The target was the [ribosomal protein bS18]-alanine N-acetyltransferase of a Deltaproteobacteria bacterium, and the binder was a helical miniprotein of 75 residues.

Target sequence: MPSVIEIDKKMFKRFQKDILSIEKSSFITPWGLVQFIDELSNPCSHIWGLMEEGELIGYICFWTVLDEVHIMNIAIRPDMRRRGMAKFLLNELINSARQNNISKIWLEVRTSNKAALSLYEKMGFQKTGIRKGYYSDTKEDAIVMALNLKS

Starting binder sequence: MDNKELRKEIEKLEEKIKEVRKELKKAKGKDKKKLKKISKELLGEILFYGRIGDFNDEFYKEVKLEAVEVYDEAN

Backbone model:
């Protein structure tokens, strides 16, 4: 049974190798150690770890700004993908956001990432805009999506 | 809002962060907690405008760090 934990600086030290490995396998331009430490020092930023059988199998980084949540990063360990783990993690975030009177959750996604787009649409996220050339590594556009939470 | 306007908004937010830091030196009890909340809200706006503008320059990094420091000073 998967579970969610908060990752503070102490927990990050414990899972640092796993987090950086998952990040490297997930993104063309992965975050490095400095970027994760910067997020952990940011009181608006939160990192949640997804645990399965004592192992860290994924994580999500999000900002809470006023009454909105901004998803900054989400990744699942390669061998655990396509098992509903990203959906589980997102549902936990959405449930928490509703309980905390968050009005909206935002994210950006590459136009080429059809699997993520499909997942977000199934979860009720709607396209709200496009940021052209947003991803500097590929010059790919970002689709801006939002989930409206009516408290 | 274009990047020029976003930059001006971040500059205004930096001025507000400096004001919060100044007031923290005088504050006690409930006033200190109020200033801590304000500093976190200002940091949030700085982060949001920086994301929209895709800023990663030294000025933006300094403003962000300054806001985090002010929040920590309110503890």
């Amino acid at each position: 049974m998967p579970s969610v934990i908060e990752i503070d600086k102490k927990m990050f030290k414990r899972f640092q190798k796993d987090i950086l490995s998952i990040e490297k396998s997930s993104f063309i331009t992965p975050w490095g150690l400095v970027q994760f430490i910067d997020e952990l020092s940011n009181p608006c930023s939160h990192i949640w770890g997804l645990m399965e059988e004592g192992e860290l199998i994924g994580y999500i980084c999000f900002w809470t700004v006023l009454d909105e949540v901004h998803i900054m990063n989400i990744a699942i360990r390669p061998d655990m993908r396509r098992r509903g783990m990203a959906k589980f993690l997102l549902n936990e975030l959405i449930n928490s956001a509703r309980q905390n009177n968050i009005s909206k959750i935002w994210l950006e996604v590459r136009t080429s990432n059809k699997a993520a787009l499909s997942l977000y649409e199934k979860m009720g996220f709607q396209k709200t805009g496009i940021r052209k050339g947003y991803y500097s590594d590929t010059k790919e556009d970002a689709i801006v999506m939002a989930l409206n939470l009516k408290s | 809002m274009d990047n020029k306007e976003l930059r001006k908004e971040i500059e205004k937010l930096e001025e507000k962060i400096k004001e919060v830091r100044k007031e923290l030196k005088k504050a006690k009890g409930k006033d200190k907690k109020k200033l801590k909340k304000i500093s976190k809200e200002l940091l949030g706006e700085i982060l949001f405008y920086g994301r929209i503008g895709d800023f990663n320059d030294e000025f933006y990094k300094e403003v962000k760090l300054e806001a985090v420091e002010v929040y920590d000073e309110a503890n």

The site combined a target loop bearing P43 and C44 with strand residues including W63, H70, M72, E108 and R131. Binder helix 2 supplied most of the starting interface: K40 and L43 lay against the loop, L47 against target C44 and W63, and F48, R51 and I52 against the strands. Y71, in helix 3, also met target P43. All structures and outcomes here were computed, with a model's score standing in for any experiment. Each trial mutated the best design so far, called the template.

## Trial 1: K40Y and G44K

The helix 2 mutations K40Y and G44K came out far behind in the prediction. Binder K40 had rested on target P43 and C44, while G44 grazed C44 and V65. The variant could not be placed reliably; lysine may have been too large at position 44, although neither mutation was isolated.

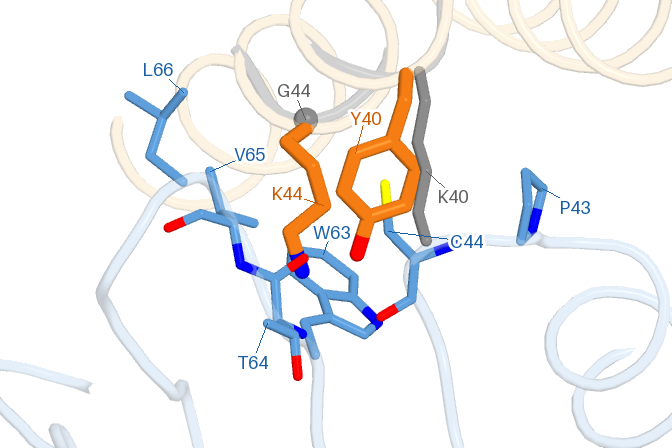
K40Y and G44K overlaid on the earlier pose near target P43, C44 and V65, with old side chains gray, new ones orange and target residues blue. These views use one predicted model apiece and draw its polar contacts as dashes; the text follows the consensus of the predictions, so the two can differ.

## Trial 2: K40L, E41D and D54A

Combining K40L and E41D in helix 2 with the loop mutation D54A was far inferior by the score. Binder K40 had packed against the target loop, while E41 and D54 only brushed target L66 and R131, respectively. All three side chains became shorter, but no dependable pose emerged to show which mattered.

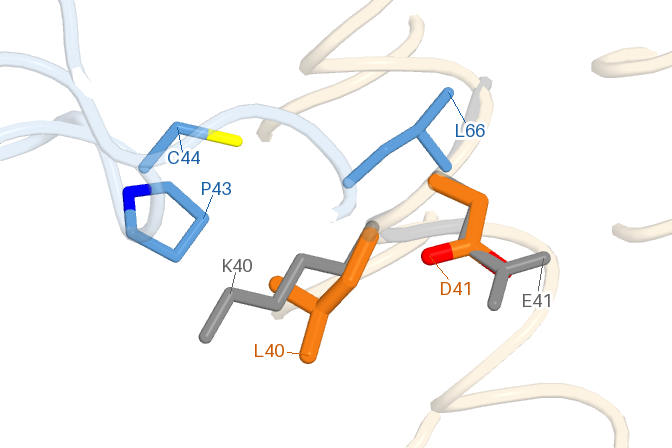
K40L and E41D overlaid on the earlier pose, with target P43, C44 and L66.

## Trial 3: R51H, D54N and V68F

R51H, D54N and V68F together came out ahead and became the template. Binder R51 had formed a salt bridge with target E108 and hydrogen bonds to H70, I71 and R131. H51 kept its predecessor's packing on target W63 and M72 while hydrogen bonding to E108 and Y134, and N54 bonded to the Y134 backbone. F68, in helix 3, touched the target as lightly as valine had. Elsewhere, binder E45 gained target L66, while L43 and L47 lost C44. The new bonds to Y134 plausibly helped, but no single mutation could be credited.

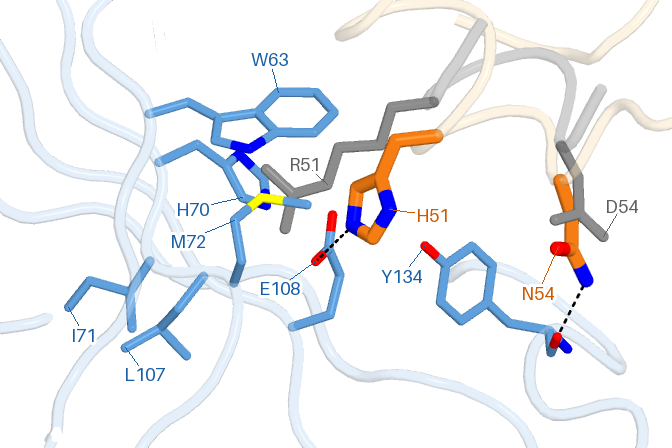
R51H and D54N with target W63, H70, M72, E108 and Y134.

## Trial 4: G44S

G44S fell far behind the template. Glycine had let helix 2 pass close to target C44 and V65, and serine left the complex unresolved, suggesting little room for even a small side chain.

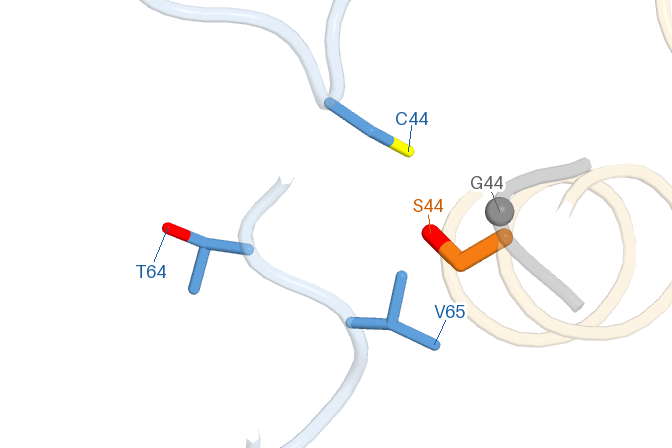
G44S beside target C44, T64 and V65.

## Trial 5: D2N, L47A and I52V

By the score, D2N with L47A and I52V was greatly inferior. Binder D2 lay in a loop without steady target contact, whereas L47 and I52 had leaned on target W63 and R131. Trimming these two nonpolar side chains probably removed useful packing, though the variant's placement was too uncertain to confirm it.

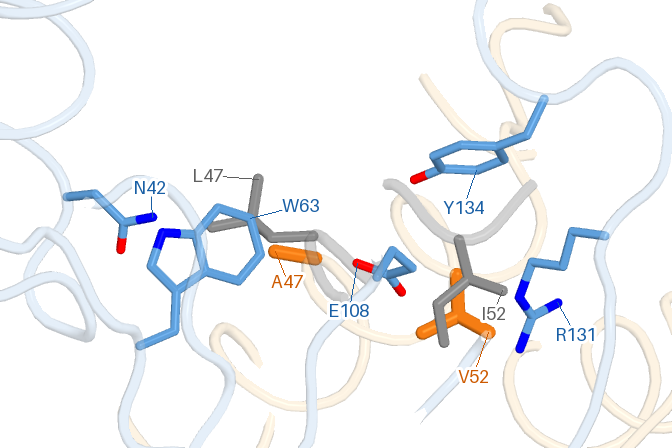
I52V and L47A with target N42, W63, E108, R131 and Y134.

## Trial 6: R7K and E45M

R7K and E45M proved superior by the score, and both were kept. Position 7, in helix 1, had no steady target contact before or after. In helix 2, M45 packed against target L66 as glutamate had. A nonpolar partner for leucine was the likelier explanation, but E45M was not tested alone.

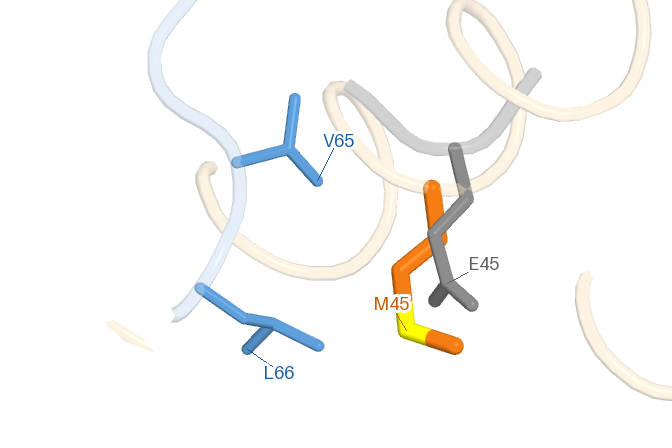
E45M beside target V65 and L66.

## Trial 7: G44A

The prediction put G44A far behind. Alanine packed against target C44 and V65, which glycine had only skimmed, and binder F48 also reached V65. More contact was therefore no benefit; as with serine, the added bulk may have hindered the close seating of helix 2.

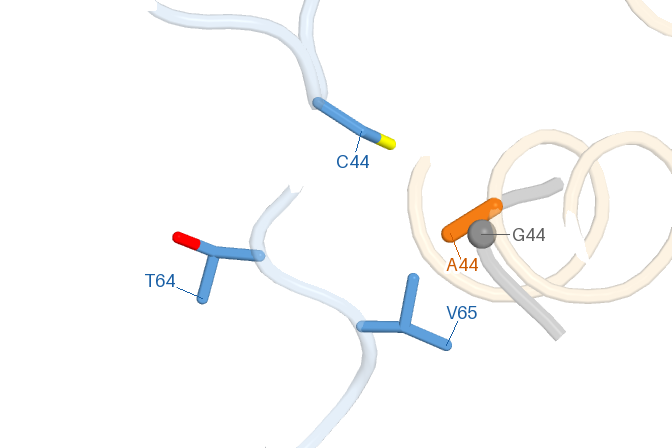
G44A beside target C44, T64 and V65.

## Trial 8: E41L

E41L was markedly inferior by the score. In this template, E41 of helix 2 lay against target L66, and leucine yielded no trustworthy pose. The contacts did not explain why, but a nonpolar neighbor was evidently not always favored beside L66.

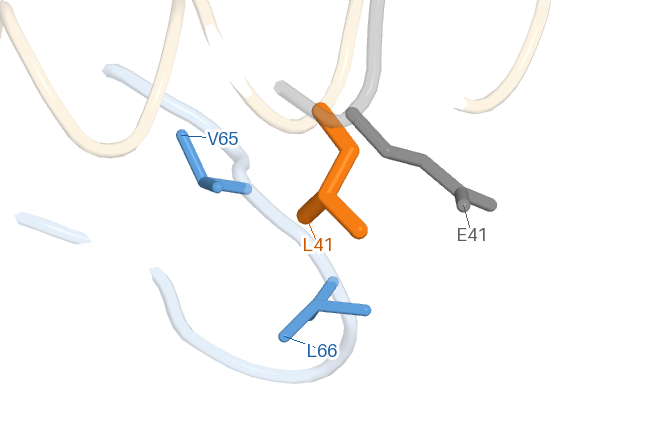
E41L beside target V65 and L66.

## Trial 9: N3Q and F68K

Pairing N3Q in helix 1 with F68K in helix 3 left the design far behind. Q3 lost a faint contact with target R131. K68 packed on target S41, where phenylalanine had brushed S41, N42 and P43, and binder H51 lost its backbone hydrogen bond to Y134. That loss or the added charge may have been responsible.

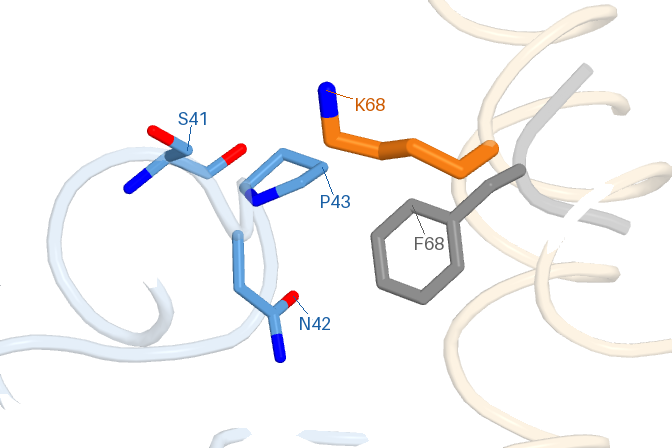
F68K with target S41, N42 and P43.

## Trial 10: I17L

I17L came out ahead in the prediction and was carried forward. This helix 1 position made no steady target contact with either side chain, and the only interface change was that binder H51 stopped packing on target E108. The contacts did not account for the gain, which might have reflected packing within the binder.

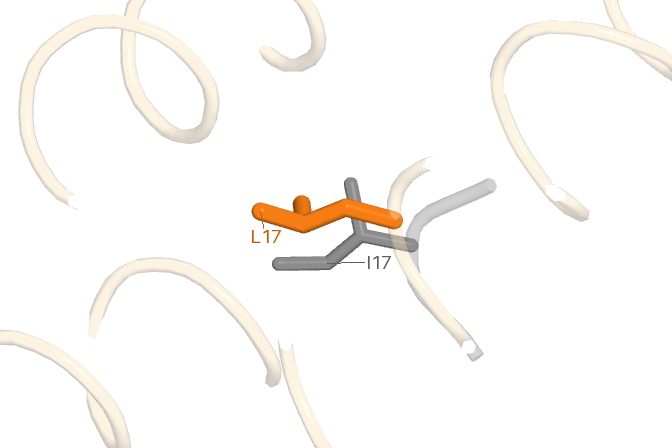
I17L, with no target residue near enough to be drawn.

## Trial 11: L47M

L47M finished about level with the template and was not kept. Methionine preserved the contact with target W63 and also reached N42, while binder K40 and H51 gained packing on target C44 and E108. The flexible side chain appeared tolerated, without any clear advantage.

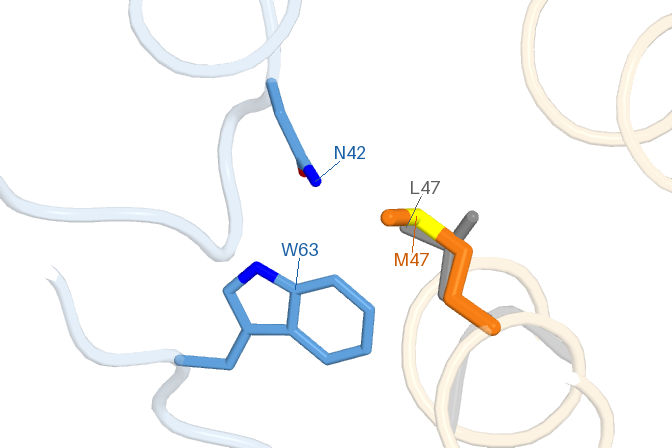
L47M with target N42 and W63.

## Trial 12: L43I and L47F

L43I with L47F was inferior by a wide margin. These helix 2 leucines had covered target P43 and W63, and their replacements gave no credible complex. Both positions stayed hydrophobic, so shape was the probable difficulty: isoleucine branches close to the backbone, and phenylalanine carries a rigid ring.

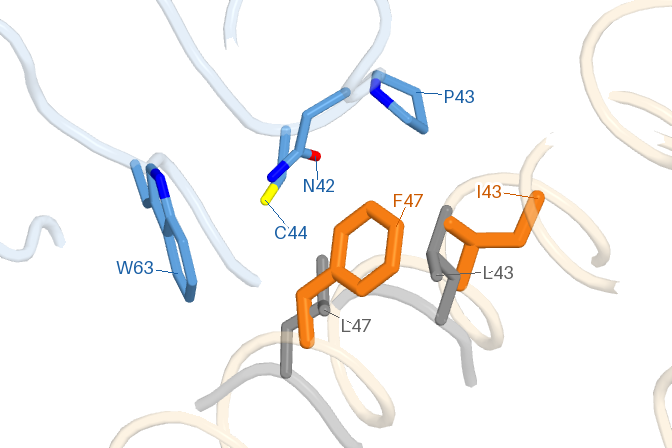
L47F and L43I with target N42, P43, C44 and W63.

## Trial 13: L43F, G44E and F68L

The variant carrying L43F, G44E and F68L came out far behind. Binder L43 had sat on target P43, with G44 and F68 making only light contacts, and no reliable arrangement was found afterward. Given the serine and alanine results, glutamate at position 44 was the leading suspect.

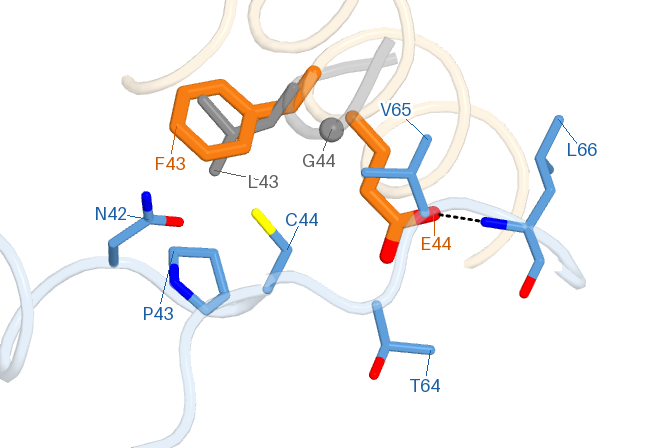
G44E and L43F with target N42, P43, C44, V65 and L66.

## Trial 14: L47M and F48L

Together, L47M and F48L were far superior by the score and formed the new template. The contacts gained in trial 11 returned, and L48 took over phenylalanine's packing on target H70. Binder N54 added a hydrogen bond to target S136, while H51 gave up packing and a hydrogen bond it had by then with H70. Because L47M alone had been neutral, the gain pointed to F48L, by itself or in concert with methionine. The smaller leucine perhaps let the helix settle better against the strands.

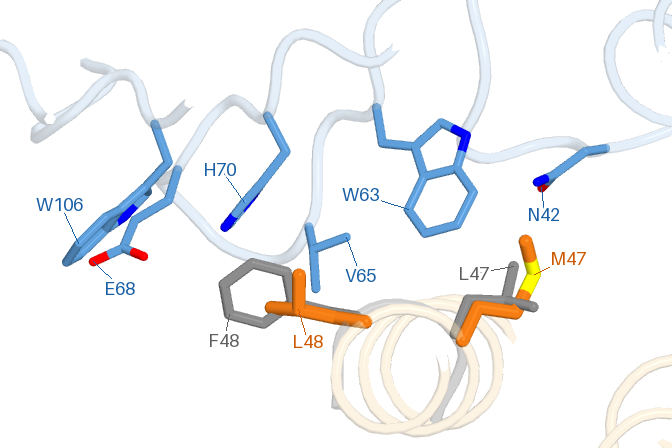
F48L and L47M with target N42, W63, V65 and H70.

## Trial 15: Y71Q

Y71Q trailed far behind in the prediction. The helix 3 tyrosine had rested on target P43; glutamine made no steady contact, and the binder adopted a different pose. Aromatic rings pack well on proline, so this contact probably helped fix the orientation.

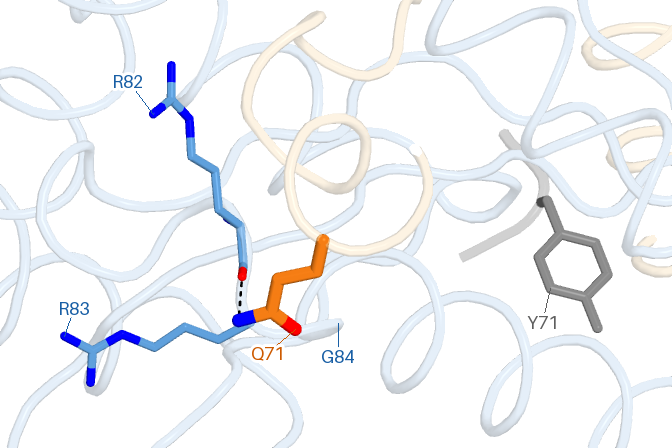
Y71Q with the old binder overlaid on the new pose, near target R82, R83 and G84.

## Trial 16: I52D and N54L

The score rated I52D with N54L as far inferior. D52 kept the packing on target R131 and added a salt bridge and a backbone hydrogen bond. Binder L48 also gained target W63 and V65, and K64 reached D38. However, L54 lost target Y134 and S136, and H51 lost its backbone bond to Y134. Leucine's side chain cannot hydrogen bond, and the weakened network seemingly outweighed the additions, though aspartate may have had its own cost.

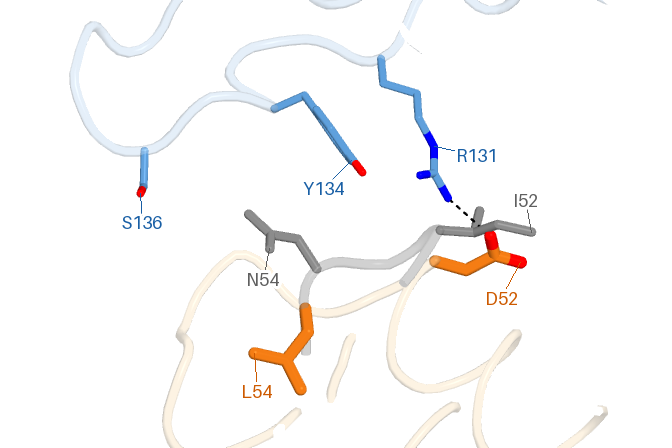
I52D and N54L with target R131, Y134 and S136.

## Trial 17: M47R, H51G and I52Y

M47R, H51G and I52Y jointly came out far behind, with no convincing pose. They put a charge where methionine had met target W63, removed the ring that bonded to E108 and Y134, and enlarged the residue beside R131. Any of these could have been damaging, and glycine may also have loosened helix 2.

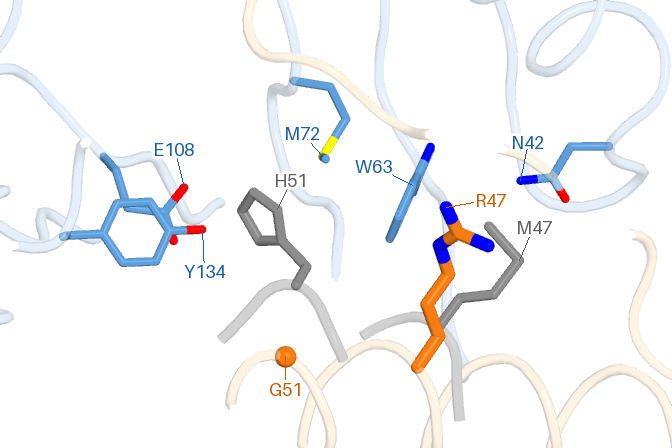
M47R and H51G overlaid on the earlier pose, with target N42, W63, M72, E108 and Y134.

## The final design

The best design was that of trial 14, far superior to the start by the score and with a confidently predicted interface. It carried R7K, I17L, E45M, L47M, F48L, R51H, D54N and V68F.

Final binder sequence: MDNKELKKEIEKLEEKLKEVRKELKKAKGKDKKKLKKISKELLGMIMLYGHIGNFNDEFYKEVKLEAFEVYDEAN

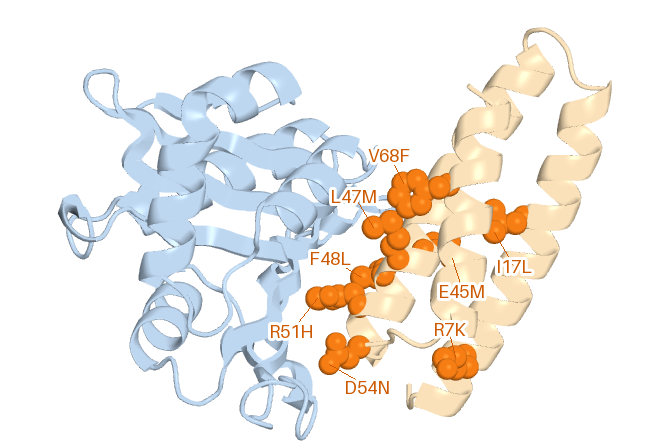
The final complex, with the target pale blue, the binder pale orange and side chains that differ from the start as orange spheres.

The predictions favored a closely seated helix 2 with moderately sized nonpolar side chains: binder L43 on target P43, M45 on L66, M47 on N42 and W63, L48 on H70, and I52 on R131. At one end they favored compact hydrogen-bonding residues, with binder H51 engaging target E108 and Y134, and N54 engaging Y134 and S136. At the other, they favored keeping binder K40 against target P43 and C44, E41 beside L66, and the aromatic F68 and Y71 on N42 and P43.

The clearest things to avoid were a side chain at binder position 44, leucine at 41 and glutamine at 71. Less directly, the combined mutations argued against alanine, phenylalanine or arginine at 47, and against removing the polar side chains at 51 and 54.